Designing a nanobody against a pyridoxamine 5'-phosphate oxidase N-terminal domain-containing protein

The surface this nanobody comes to cover is a patchwork of strands, loops and a helical stretch. It belongs to a pyridoxamine 5'-phosphate oxidase N-terminal domain-containing protein from the Terrabacteria group, and the sequence shown may be just one domain of that protein. Nothing here is measured in a laboratory: structures and binding effects alike are computed predictions.

Target sequence: MSEPGSFGLLEGHRYMRLTTFRRSGEAVPTTVWFALVEGRAYVFTSANSGKAKRIRNNPHVTLKPSNFRGRPRARSSVEAEARLMDKNEEEMPNRAIDQKYGWQYRLFNYVLGLPKNPPEHVFLELRPTGDPG

Starting nanobody: QVQLVETGGGLVQAGGSLRLSCAASGNLSNVIVMGWFRQAPGKQRELVAAISRGGRTIYADSVKGRFTISRDNTKGSVYLQMNSLKPEDTAVYYCAAGETYDGYPPEFYWGRGTQVTVSS

Predicted starting complex, target first:
């Protein structure tokens, strides 16, 4: 049973299972990095990912702590509302992810930038459902 | 699964050279980067050098001009040529491989490490 209005379930975890939904209502889980800041969660992902497309259509998501491969680390989940952040909003979530993941984030980010046409990325901001915003 | 085995460490006098080798085995199809990290006693693990699948390299500022990373794509082996060694290069050197499935999150595999000791 999830605790509404709070991301406390996610504290202390390196990975979470982010479940987004297709137009049909089909649930699509993916494993993501995340950082918690002031009651919200921030996710670094590809701008062209399926999860980003699904969130544009339906911002309602569920969150559950997991291992790297997405195996749940809790019985309950937290419901949240997700949005894609604009480029001018990226400094704070970038710092938060960098603080949590350190050299892994910096190396991965460097490698992603090596191709001539590097993949576009985006940050997601997640708010617990019931949080007045 | 990716397994990494380092060889080539040892004791060397300052100004000397060593060549580290890392043999990689297992399924390497999702490995996008390989590299070398080091950890001196009482310090955090730090990046030394990395090489992407496409052959591009990065180096820590402290080793630029002295160390060279290279790769044999057919064998999945990565090498670190260390020249002009200094006592501050003393550390355990770890081979690492960064694997990813559609980007996020990446996972890193680590070797057991090989000791490099540079005496003054």
């Amino acid at each position: 049973m999830s605790e509404p209005g709070s991301f406390g379930l996610l504290e202390g975890h390196r990975y979470m299972r982010l479940t987004t939904f297709r137009r049909s209502g089909e649930a699509v889980p993916t494993t993501v990095w995340f950082a918690l800041v002031e009651g919200r969660a921030y996710v670094f992902t590809s701008a062209n990912s399926g999860k980003a497309k699904r969130i544009r259509n339906n911002p309602h998501v569920t969150l559950k702590p997991s291992n790297f491969r997405g195996r749940p680390r809790a019985r309950s989940s937290v419901e949240a509302e997700a949005r894609l952040m604009d480029k001018n909003e990226e400094e704070m979530p970038n710092r938060a992810i960098d603080q949590k993941y350190g050299w892994q984030y910096r190396l991965f980010n460097y490698v992603l930038g090596l191709p001539k046409n590097p993949p576009e990325h985006v940050f997601l901001e997640l708010r617990p459902t019931g949080d007045p915003g | 699964q990716v397994q990494l085995v380092e060889t080539g460490g040892g004791l060397v006098q300052a100004g000397g050279s060593l060549r580290l080798s890392c043999a990689a085995s297992g399924n390497l199809s999702n490995v996008i980067v390989m590299g070398w990290f080091r950890q001196a006693p009482g310090k955090q693990r730090e990046l030394v050098a990395a090489i992407s699948r496409g052959g591009r390299t990065i180096y820590a500022d402290s080793v630029k001009g002295r160390f060279t990373i290279s790769r044999d794509n057919t064998k999945g082996s990565v090498y670190l040529q260390m020249n002009s060694l200094k006592p501050e290069d003393t550390a355990v050197y770890y081979c690492a491989a960064g694997e990813t499935y559609d980007g996020y999150p990446p996972e890193f595999y680590w070797g057991r490490g090989t000791q490099v000791t540079v005496s003054s």

Residues are numbered sequentially along each chain, without an antibody numbering scheme. Swaps are always in the binder, and each round is compared with the current lead, the best design so far. The first lead is the starting nanobody, which the model cannot place on the target with confidence.

Round 1. Q: What does P105T, in the CDR3 loop, do? A: The modelled interaction gets much stronger, and this becomes the current lead. The binder now docks convincingly, with its Thr105 against target Tyr15, Thr31, Val32, Trp33 and Phe68, and hydrogen-bonded to the backbone of Thr31. Threonine brings a hydroxyl and a backbone NH and lifts proline's ring constraint, any of which may help the loop settle.

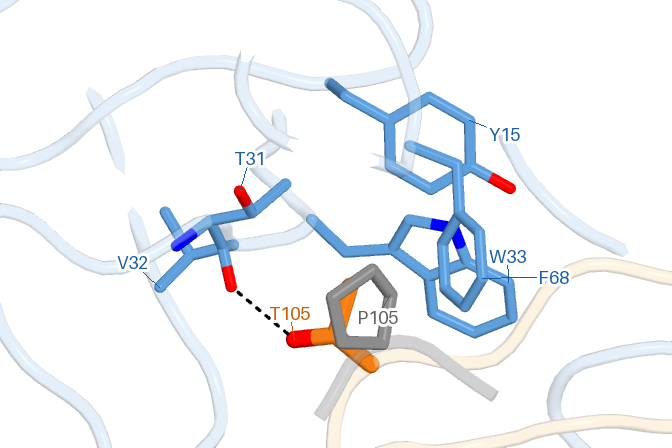
P105T beside target Tyr15, Thr31, Val32, Trp33 and Phe68, with the old side chain gray, the new one orange and the target blue. Throughout, dashed lines are the polar contacts of just the one model drawn; the text goes by what most predictions agree on, which may be fewer bonds.

Round 2. Q: How do Y104T and Y109I fare together in CDR3? A: They are expected to hurt badly, and are dropped. The model no longer finds a reliable placement. In the lead, binder Tyr104 lies against target Phe44, Thr45, Ser46, Leu112, Pro119 and His121, hydrogen-bonding to the last, while binder Tyr109 only grazes Phe68 and Arg69. Losing the well-surrounded ring at 104 is the likelier cause, though the swaps are not separated.

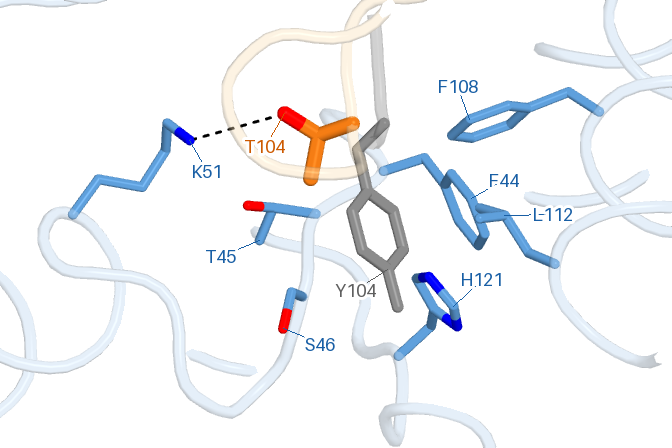
Y104T near target Phe44, Thr45, Ser46, Leu112 and His121.

Round 3. Q: What about three CDR3 swaps, Y101V, P106A and E107K? A: This is expected to be a stronger binder, and all three carry forward. Binder positions 101 and 107 keep touching target Phe68 but give up hydrogen bonds to Arg69 and Tyr15, respectively. Binder Ala106 retains proline's packing on target Trp33 and Phe108 and its backbone bond to Tyr15, and adds one to Trp33. Binder Thr105 also gains a bond to Trp33's backbone. A closer fit along the main chain may outweigh the losses, but no single swap can be credited.

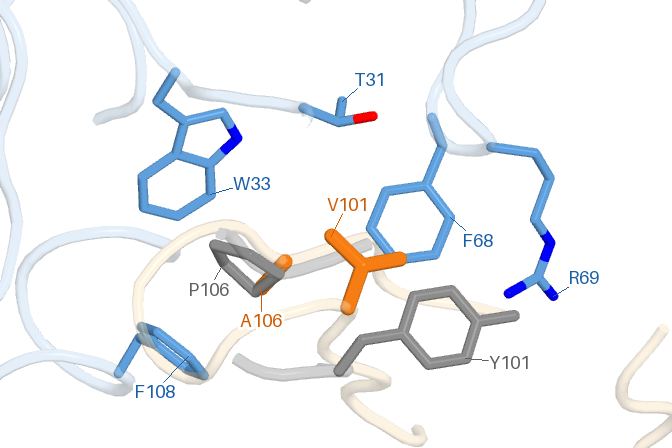
P106A and Y101V with target Thr31, Trp33, Phe68, Arg69 and Phe108.

Round 4. Q: What happens with Y104K alone? A: The design is far less likely to bind, by the model, so the lead stands. Binder Lys104 reaches target Thr45 and Ser46 but loses tyrosine's contacts with Phe44, Leu112 and His121. A thin, charged chain seems a poor substitute for a broad ring in this partly greasy pocket.

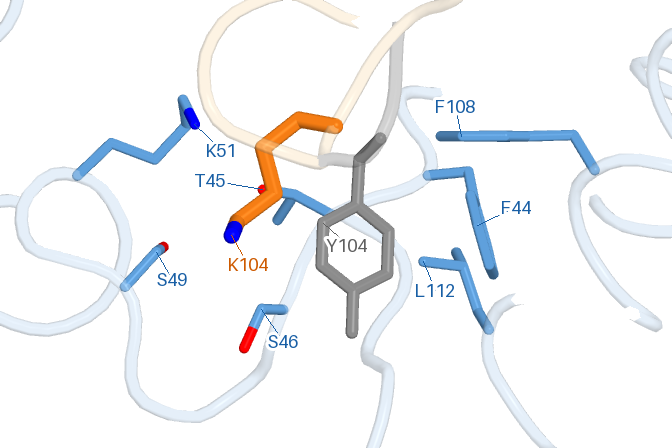
Y104K with target Phe44, Thr45, Ser46 and Leu112.

Round 5. Q: Where do A106K and K107Y take the design? A: Toward a much weaker modelled interaction, and neither is kept. With no dependable docking, the model cannot show what replaces binder Ala106's contacts with target Tyr15, Trp33 and Phe108, or binder Lys107's with Phe68. Lysine may crowd the aromatic rings around 106, although the new tyrosine could also be responsible.

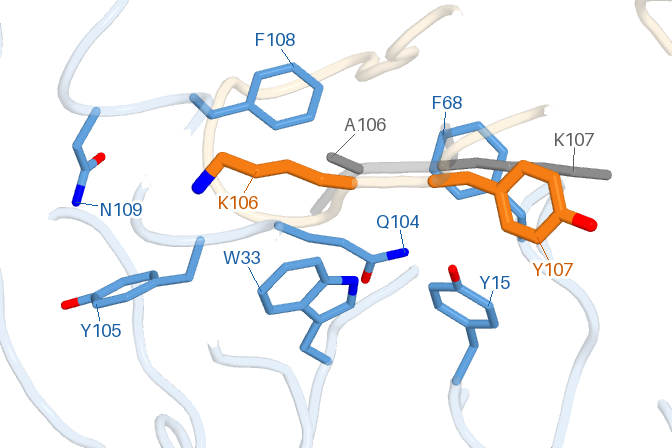
A106K and K107Y near target Tyr15, Trp33, Phe68 and Phe108.

Round 6. Q: What comes of T100V, also in CDR3? A: Predicted binding is about the same, and the lead keeps threonine. Both side chains rest on target Phe108. They have similar shapes, with a methyl replacing a hydroxyl, so the hydroxyl appears to contribute little.

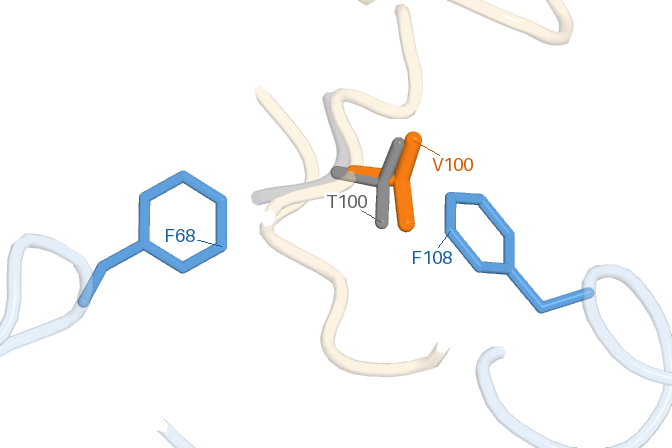
T100V beside target Phe68 and Phe108.

Round 7. Q: The binder has its own Phe108, in CDR3, so what does F108N do? A: It is expected to hurt a great deal, and is discarded. Phenylalanine lies against Trp103, Gln104 and Leu107 on the target's helical stretch, whereas asparagine loses Leu107. A short polar group probably covers this largely nonpolar patch poorly.

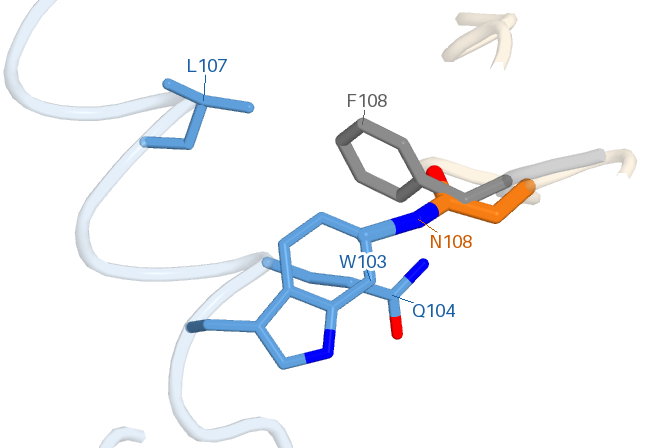
F108N facing target Trp103, Gln104 and Leu107.

Round 8. Q: And A106V combined with F108R? A: A far weaker binder is expected, leaving the lead unchanged. The model loses confidence in where the nanobody sits. Arginine would bring charge to target Trp103 and Leu107, and branched valine could disturb binder Ala106's backbone bonds to target Tyr15 and Trp33. Either might explain the result.

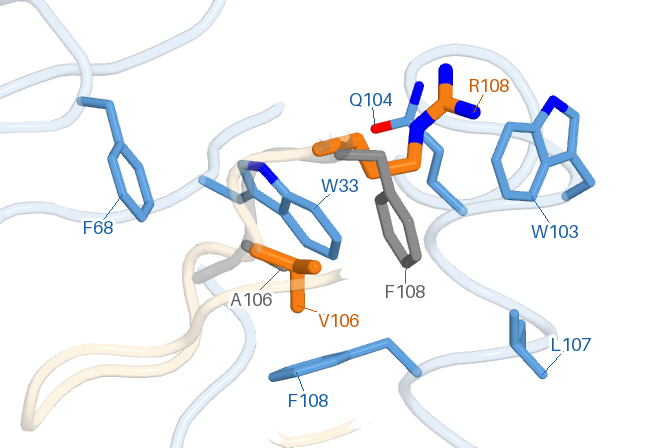
F108R and A106V, laid onto the earlier design's pose, with target Trp33, Phe68, Trp103, Gln104, Leu107 and Phe108.

Round 9. Q: How does R56K in CDR2 do alongside F108L? A: The modelled interaction gets weaker, so both are set aside. Binder Lys56 touches target Leu114 just as arginine does. Binder Leu108 keeps target Gln104 and picks up target Phe108, but leaves Trp103 and Leu107, while binder Thr100 loses its contact with target Phe108. These shifts point toward position 108, suggesting that hydrophobicity alone is not enough there.

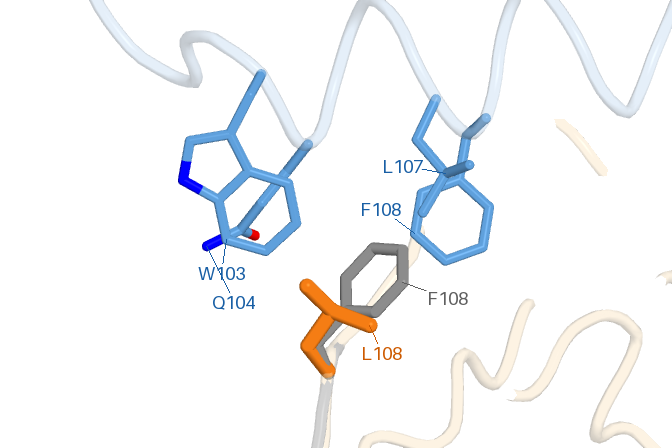
F108L with target Trp103, Gln104, Leu107 and Phe108.

Round 10. Q: What is the effect of E99I and T105N in CDR3? A: The pair is expected to hurt, and is not adopted. Binder Ile99 still touches target Phe68 but cannot make glutamate's salt bridge to Arg69, and binder Tyr109 loses a hydrogen bond to that arginine too. Binder Asn105 keeps the bond to target Thr31's backbone, but loses the one to Trp33 and the packing on Tyr15 and Thr31. Both sites give something up, so the cost cannot be assigned.

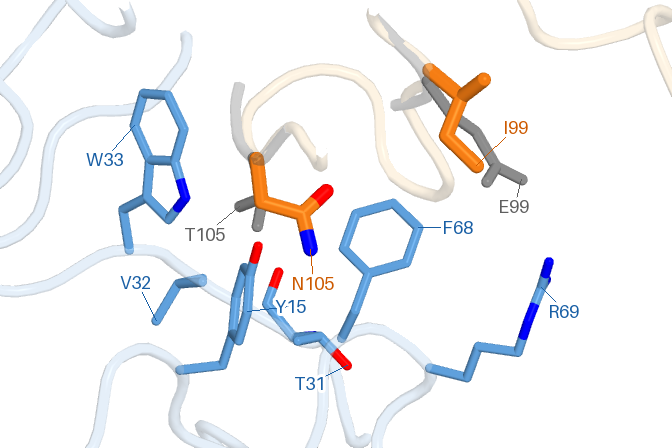
T105N and E99I with target Tyr15, Thr31, Val32, Trp33, Phe68 and Arg69.

Round 11. Q: What about V101K with F108Y? A: By the model, this design is less likely to bind, and the lead holds. Binder position 101 stays on target Phe68. Binder Tyr108 hydrogen-bonds to the backbone of target Gln104 and touches target Phe108, but, like leucine, leaves Trp103 and Leu107. The new bond may not repay that lost packing, though the added charge at 101 could also matter.

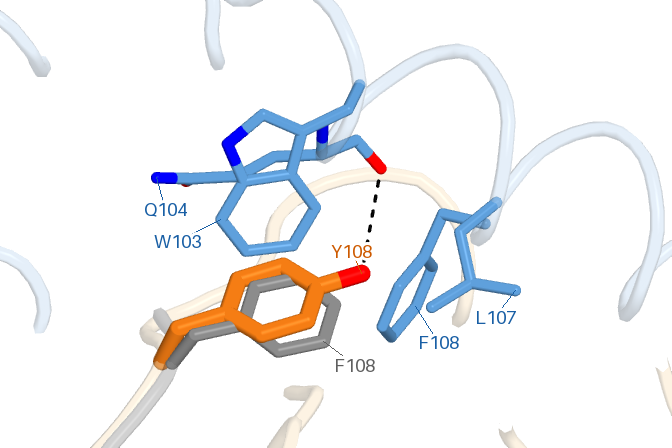
F108Y with target Trp103, Gln104, Leu107 and Phe108.

Round 12. Q: How do Y104W and T105A fare? A: They are expected to help, and both enter the lead. Binder Trp104 keeps tyrosine's neighbors and reaches target Pro119, which this lead's tyrosine misses. Binder Ala105 still sits on target Tyr15, Val32 and Trp33, without threonine's hydrogen bonds or its contacts with Thr31 and Phe68. The larger ring plausibly fills the pocket better, although neither swap is tested alone. Threonine's bonds are evidently dispensable in this combination.

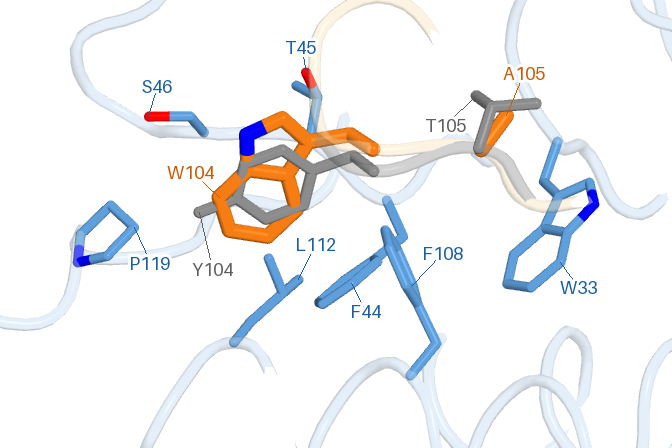
Y104W and T105A with target Trp33, Phe44, Thr45, Ser46, Leu112 and Pro119.

Round 13. Q: What follows from S52A in CDR2 and T100K in CDR3? A: The modelled interaction gets stronger, making this the current lead. Binder position 52 only brushes target Val111 and Leu114 either way, and position 100 stays on target Phe108. Elsewhere, binder Ala50 gains a contact with target Leu107, and binder Glu99 loses its packing on Phe68. These small shifts do not clearly explain the gain.

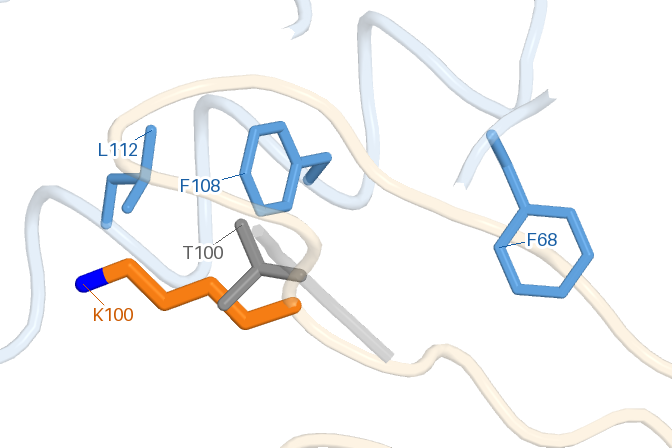
T100K near target Phe68, Phe108 and Leu112.

Round 14. Q: What if I32L in CDR1 joins W104K and A105T? A: This is expected to be a much weaker binder, and none of the swaps stays. Binder Leu32 keeps target Phe108 but loses Val111. Binder Thr105 adds a bond to target Trp33's backbone. Binder Lys104 trades target Pro119 for target Phe108 and keeps tryptophan's other neighbors, though touching the same residues need not mean filling the same space.

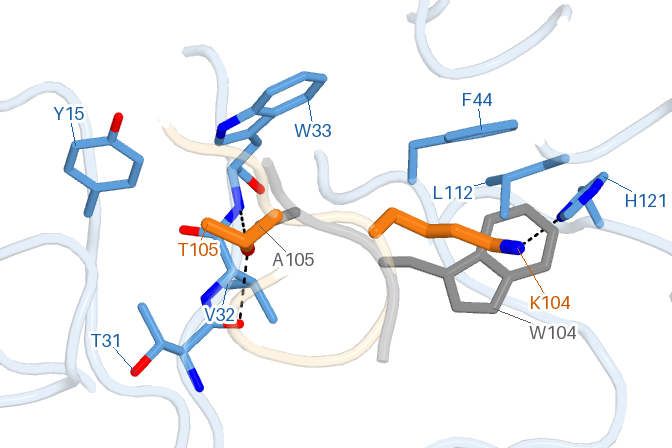
W104K and A105T with target Tyr15, Val32, Trp33, Phe44, Leu112 and His121.

Round 15. Q: And W104K with A105T, leaving binder Ile32 in place? A: Again the modelled interaction gets far weaker, so the drop does not require I32L, and the lead stands. Binder Lys104 loses target Pro119 and His121. Binder Thr105's bond to target Trp33 and new contacts from binder Phe108 to target Trp33 and Phe108 do not compensate. Since threonine serves in earlier leads and lysine alone is costly in round 4, lysine is the likely cause.

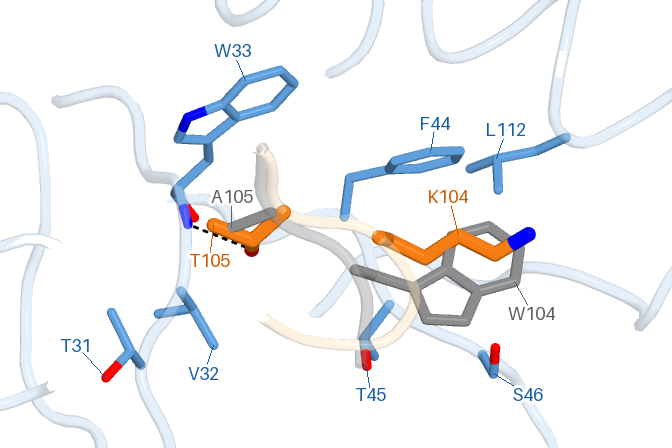
W104K and A105T with target Val32, Trp33, Phe44, Thr45, Ser46 and Leu112.

The best design overall comes from round 13 and carries S52A, T100K, Y101V, Y104W, P105A, P106A and E107K. The model places it confidently and finds it far more likely to bind than the start.

Final nanobody: QVQLVETGGGLVQAGGSLRLSCAASGNLSNVIVMGWFRQAPGKQRELVAAIARGGRTIYADSVKGRFTISRDNTKGSVYLQMNSLKPEDTAVYYCAAGEKVDGWAAKFYWGRGTQVTVSS

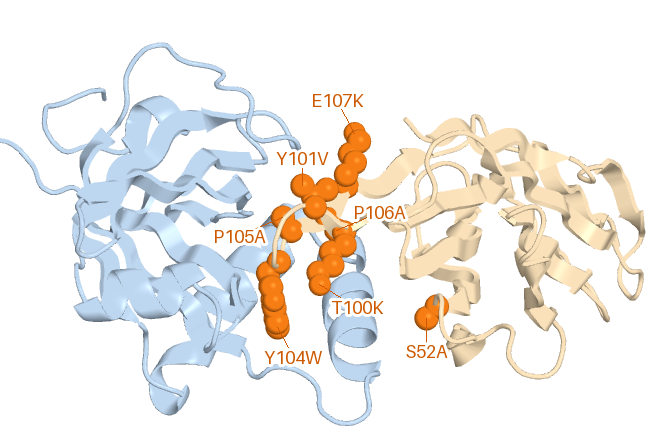
The whole final complex, with the target pale blue, the binder pale orange and side chains that differ from the start as orange spheres.

For this target, the predictions favor a CDR3 with two aromatic anchors. Binder position 104 suits a large ring, tyrosine or the best design's tryptophan, in the pocket around target Phe44, Leu112, Pro119 and His121. Binder position 108 suits phenylalanine against target Trp103, Gln104 and Leu107. Between them, the predictions favor small residues near target Tyr15 and Trp33: alanine or threonine at 105, and alanine at 106, which bonds through its backbone. Binder position 100 is more tolerant.

Around this core, binder Asp102 hydrogen-bonds to target Thr31's backbone, and binder Val101 and Lys107 rest on target Phe68. Binder Ile32, Val33, Phe37, Ala50, Arg56, Ile58 and Trp110 cover the helical stretch with mostly nonpolar side chains.

The predictions argue against proline at 105, lysine at 104 and asparagine at 108. On the weaker evidence of combined swaps, they also discourage a small residue at 104, other replacements at 108, anything bulkier than alanine at 106, and removing binder Glu99's charge near target Arg69.